# Side-chain preferences of a nanobody against acyl carrier protein

Acyl carrier protein is a small, acidic protein that carries growing acyl chains during fatty acid synthesis. The site examined here comprised helical surfaces and adjoining loops, where carboxylates lay among hydrophobic side chains and exposed backbone. All structures and binding outcomes were computed rather than measured, and may be mistaken.

Target sequence: MASQLDFKELQELSAEILGIDPEQVQMDKSFQRDLAADSLDLVELIAAIEDKYDVELPDEELEKMKTIADLWKFLEQKTAERLEA

Starting nanobody (VHH): QVQLVETGGGSVQAGDSLTLSCAASERTSDVYRMGWYRQVPGKEREPVAALHIIRGTTNYADSVEGRFTISRDNAKNTMYLRMSSLKPEDTAVYYCAAHQRISRSGPIMYWGQGTQVTVSS

Numbering is sequential along each chain and follows no antibody scheme. Each variant carried one or more swaps in the binder and was compared with the template, the best design up to that point.

## The binder loops and the acidic face

The first variant combined Y32N in CDR1 with I54V and R55I in CDR2. Y32 had rested against target I17, L18 and G19, hydrogen bonding to the L18 backbone, while I54 touched target E16. R55 had met target I17 and A48 and formed a salt bridge with E44. Predicted affinity was severely compromised. No reliable pose emerged; losing an aromatic surface and a charge pair may both have contributed.

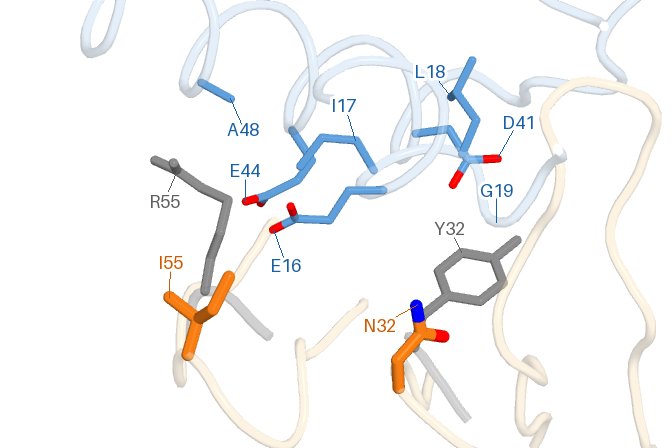
R55I and Y32N overlaid on the template pose near target I17, L18, G19 and E44, with old side chains gray, new ones orange and target residues blue. Dashes in these pictures mark polar contacts in a single prediction; a bond that most other predictions lack is treated as absent in the text.

A50Y, R55I and R104H replaced an alanine against target L40 and arginines paired with target E44 and E23, respectively. With these swaps, the binder was predicted to bind much more loosely. It could not be placed with confidence, so crowding at L40 and reduced charge complementarity remained only possible causes.

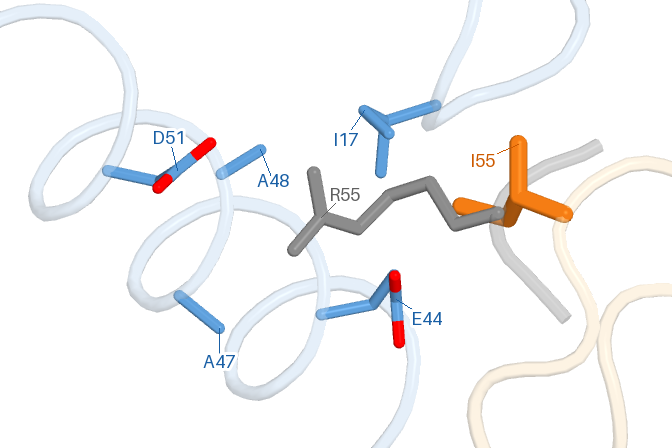
R55I overlaid on the template pose near target I17, E44, A48 and D51.

Y32F alone removed the hydroxyl from the tyrosine that lay across target I17 to G19 and bonded to the L18 backbone. The calculations suggested that it weakened binding. The pose was uncertain, but the hydrogen bond plausibly mattered in this template.

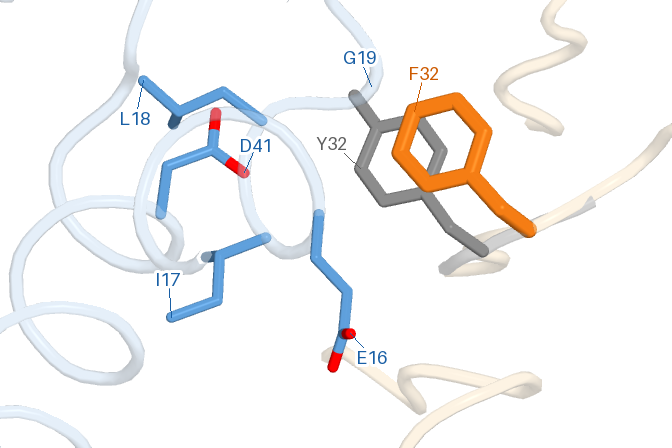
Y32F beside target I17, L18 and G19.

R33Y, T57Q and R104Y altered all three binder loops. R33 had formed salt bridges with target D38 and D41, T57 a hydrogen bond with E44, and R104 a salt bridge with E23. This variant was predicted to bind far less tightly than the template. It yielded no dependable pose, perhaps because it offered less positive charge to an acidic surface.

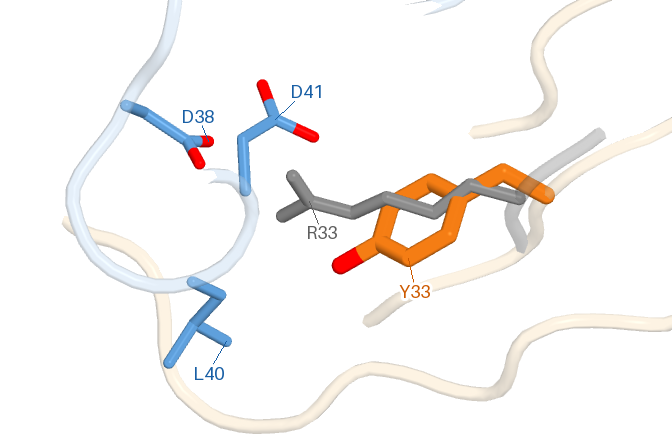
R33Y overlaid on the template pose near target D38, L40 and D41.

## CDR3 and the target loop around G19

S105G removed a CDR3 side chain that had made no persistent contact with the target. Relative to the template, the binder showed a predicted gain in affinity, and it became the new template. G105 grazed target G19, I20, D21 and Q24. Such light contacts hardly explained the gain, although glycine's small size and backbone freedom may have let the loop settle closer.

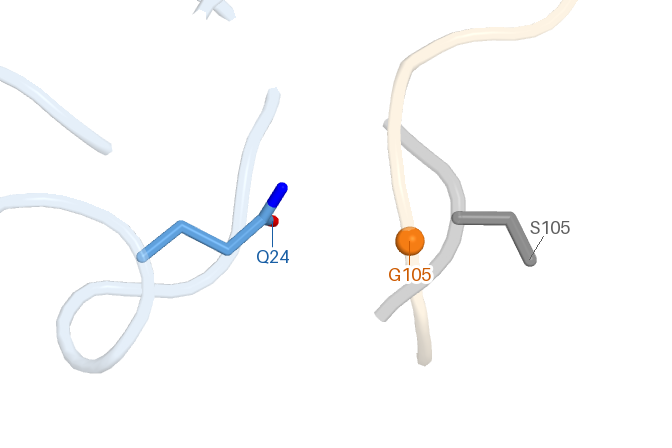
S105G near target Q24.

P107R replaced a CDR3 proline that had brushed target L18, G19 and I20. Modelled binding was diminished. R107 nevertheless hydrogen bonded to the backbone of target L18, L35 and A36. Elsewhere, binder H52 and R55 gained bonds to target E16, and binder R101 to D21, but R55 lost A48 and D51, and R101 lost the E16 backbone. The new interactions apparently failed to repay this rearrangement.

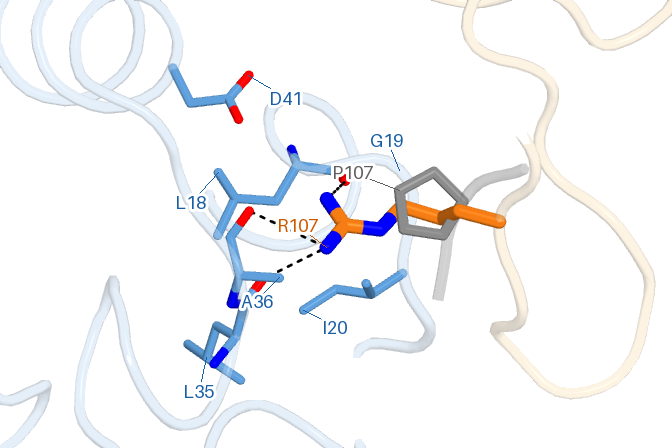
P107R among target L18, G19, I20, L35, A36 and D41.

## The target helix around E44

R55K and T57R in CDR2 accompanied G106I in CDR3. In this template, R55 lay against target I17, A47 and A48 and paired with E44 and D51; T57 bonded to E44, and G106 skimmed G19, I20 and Q24. Computed affinity fell sharply. No trustworthy pose was obtained. Added positive charge was evidently insufficient, possibly because lysine lacks arginine's bonding geometry or because the larger residues did not fit.

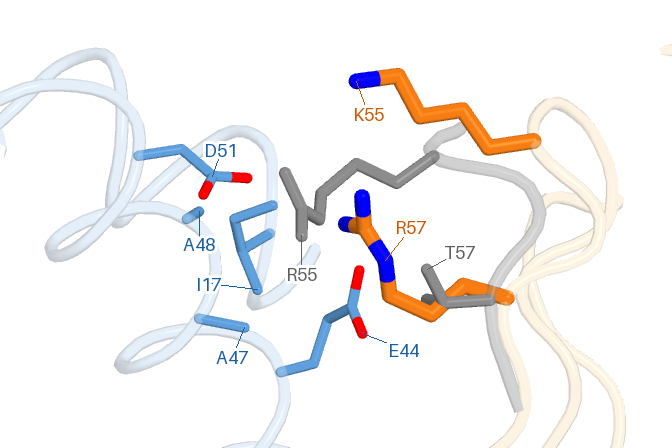
R55K and T57R overlaid on the template pose near target E44, A47, A48 and D51.

R33I, H52L and N59Y exchanged polar residues for more hydrophobic ones. R33 had paired with target D38 and D41, H52 had leaned on E44, and N59 had touched V43 while bonding to E44. Once these swaps were made, the binder was expected to hold the target far more loosely. Its placement was unresolved. Covering carboxylates while withdrawing their polar partners is generally costly and may have been so here.

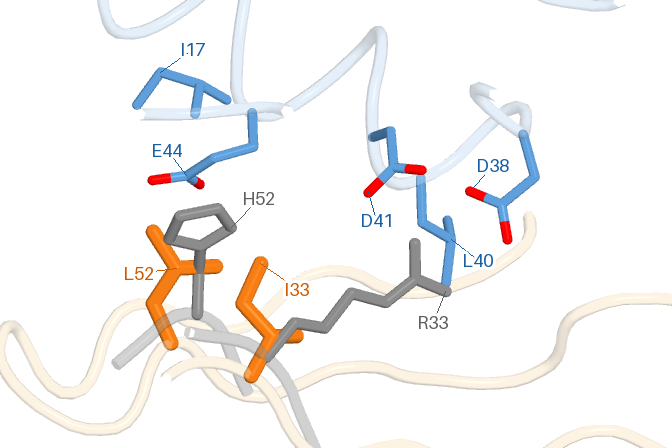
R33I and H52L overlaid on the template pose near target D38, L40, D41 and E44.

## The target backbone from A15 to I20

R101I replaced a CDR3 arginine that had hydrogen bonded to the backbone of target A15, E16 and I20 while resting on E16 and G19. The prediction was that this swap greatly weakened binding. I101 retained only the G19 contact. Because an isoleucine side chain cannot donate hydrogen bonds, this isolated swap pointed to those backbone bonds as an anchor of the interface.

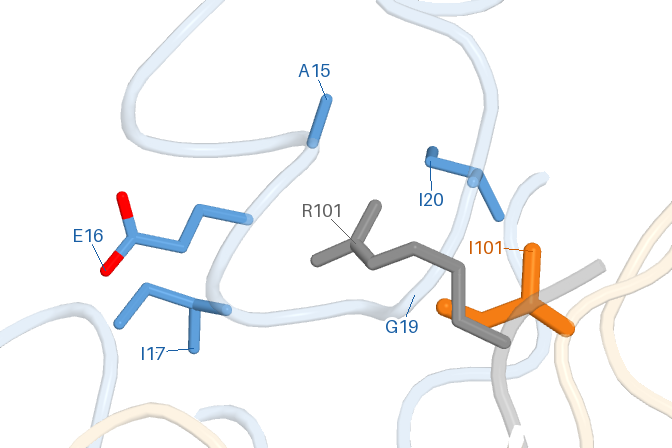
R101I beside target A15, E16, G19 and I20.

Y32R, R101F and G105V changed the ring over target I17 to G19, the same backbone-binding arginine, and the glycine near target D21 and Q24. The variant was modelled as binding much less tightly than the template. No convincing pose was found. Loss of the R101 hydrogen bonds might have sufficed, although the other swaps could have added to the cost.

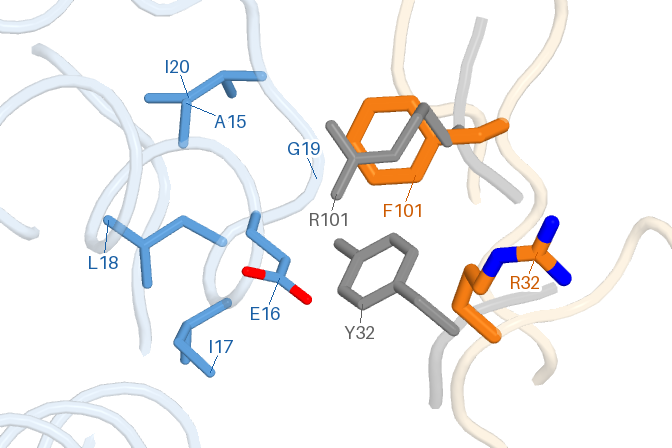
R101F and Y32R overlaid on the template pose near target A15 to I20.

## The surface between I17 and L40

Y32F was next combined with H52F and I54P. Y32 had covered target I17 to G19 and bonded to the L18 backbone, H52 had touched E44, and I54 had touched E16. Compared with the template, this binder showed higher predicted affinity, and all three swaps were carried forward alongside S105G.

F32 kept its packing without the hydrogen bond, P54 still met E16, and F52 reached target L40 and D41 as well as E44. The binder's G105 backbone also gained a hydrogen bond to target D21. Since Y32F alone had been unfavorable earlier, broader packing by F52 or stiffening of CDR2 by proline may have compensated, but their contributions were not separated.

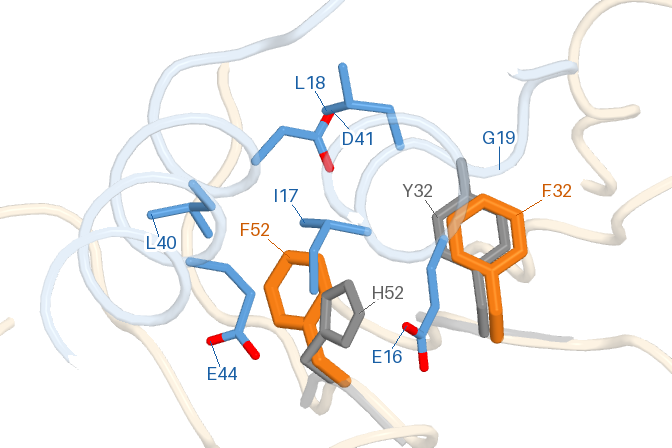
Y32F and H52F beside target I17, L18, G19, L40, D41 and E44.

I102G, P107R and I108V all lay in CDR3. Neither isoleucine had engaged the target consistently, and P107 had only grazed L18 to I20. Predicted affinity was essentially unaltered, and the template was retained. R107 bonded to the backbone of target L18 and A36 and formed a salt bridge with D41, while binder R101 lost its bond to target A15. Gains and losses may have cancelled.

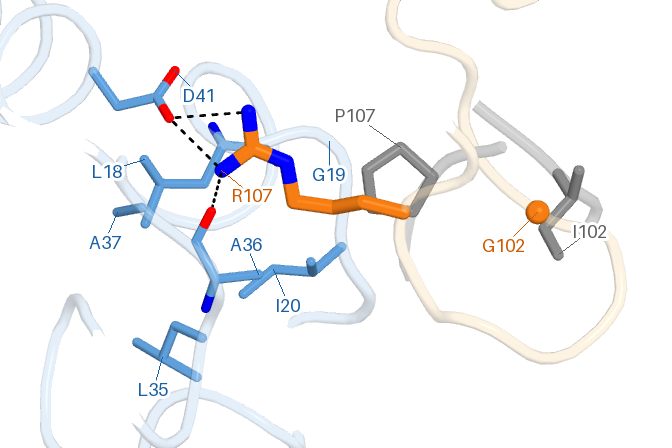
P107R and I102G with target L18, I20, A36 and D41.

F52N put a small polar residue in place of the ring spanning target L40, D41 and E44. With this swap, the binder was predicted to bind more loosely. N52 touched only E44, and binder P54 lost contact with target E16. The ring therefore seemed to supply useful packing and perhaps helped to position CDR2.

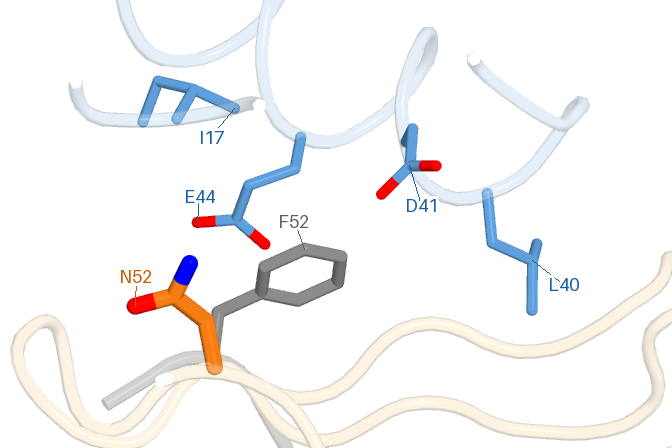
F52N beside target I17, L40, D41 and E44.

## The CDR3 rim

I102G and P107R were then joined by S103P. I102 had lacked a lasting contact, S103 had brushed target D21, and P107 had skimmed L18 to I20. The calculations suggested that binding was about unchanged. R107 again engaged target L18, A36 and D41, whereas P103 made no regular contact. The added bonds brought no clear benefit, possibly because desolvating and ordering an arginine offset them.

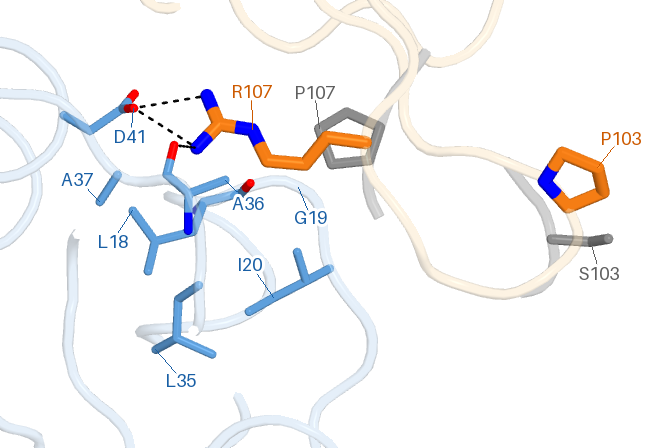
P107R and S103P with target L18, I20, A36 and D41.

S29E in CDR1 was also combined with I102G and P107R. Of the original residues, only P107 had touched the target with any regularity, lightly at L18 to I20. This variant was expected to bind about as tightly as the template. E29 and G102 formed no stable contacts, and R107 repeated its bonds to target L18, A36 and D41. Either the newer template or the accompanying swaps could have explained why P107R was tolerated in these combinations.

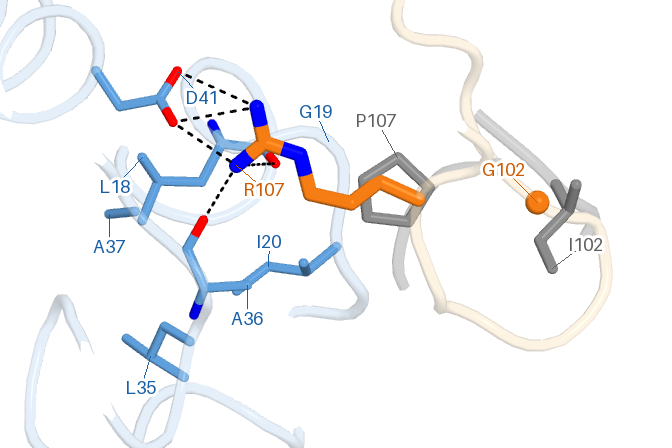
P107R and I102G with target L18, A36 and D41.

R104S shortened a CDR3 arginine that had paired with target E23 at the start but now merely brushed D21. Modelled binding was preserved, and the template was kept. S104 made a similarly faint contact with D21, suggesting that this arginine contributed little in this setting.

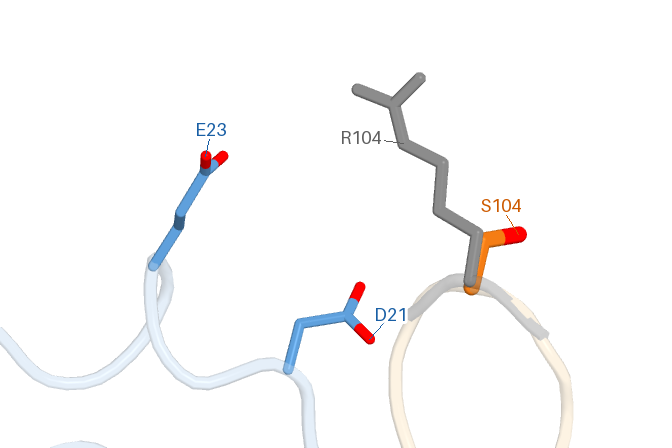
R104S near target D21 and E23.

## CDR2 against V43 and E44

F52L, N59K and S103R replaced the ring over target L40, D41 and E44, the asparagine that touched V43 and bonded to E44, and the serine grazing D21. Against the template, the binder showed a large predicted loss of affinity. Without a credible pose, the cause remained open, although reduced packing at position 52 and a poorly fitting lysine at 59 were plausible.

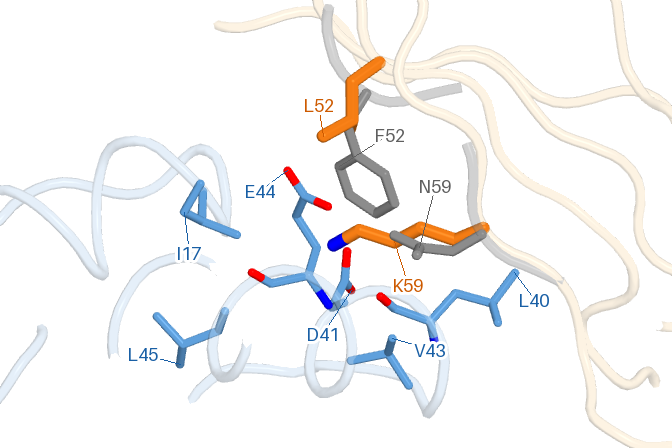
F52L and N59K overlaid on the template pose near target L40, D41, V43 and E44.

## The interface as a whole

The best design carried Y32F, H52F, I54P and S105G. Its predicted binding was far better than that of the starting nanobody, and its interface was modelled with moderate confidence.

Final sequence: QVQLVETGGGSVQAGDSLTLSCAASERTSDVFRMGWYRQVPGKEREPVAALFIPRGTTNYADSVEGRFTISRDNAKNTMYLRMSSLKPEDTAVYYCAAHQRISRGGPIMYWGQGTQVTVSS

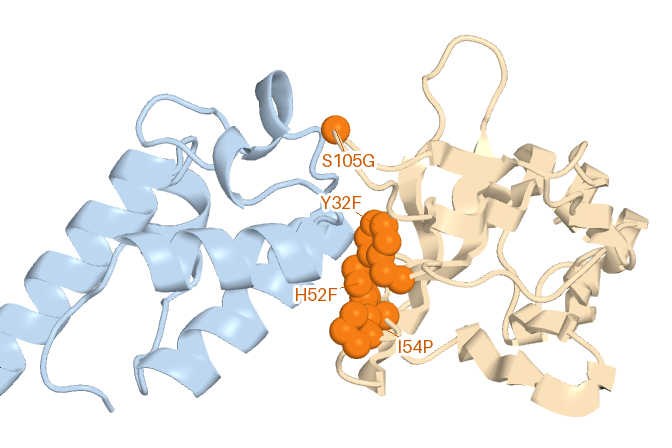
The final complex, with the target pale blue, the binder pale orange and side chains that differ from the start as orange spheres.

The predictions favored an arginine at binder position 101, bonded to the backbone of target A15, E16 and I20, a phenylalanine at 52 across L40, D41 and E44, and a glycine at 105 beside D21. Single swaps supported each of these. An aromatic residue at 32 suited target I17 to G19, although phenylalanine there was favorable only in a design that also held F52, P54 and G105.

The favored designs also retained binder R33 against target D38 and D41, R55 against E44 and D51, and the small polar T57 and N59 at E44, though these were only ever changed in combination. Binder Y37, P47 and A50 completed the contact with target D38 and L40. The predictions argued against replacing the polar anchors with hydrophobic residues, shrinking the ring at 52, or adding positive charge simply because the target is acidic. Arginine was dispensable at 104 and brought no gain at 107, so its value appeared to depend on precise placement.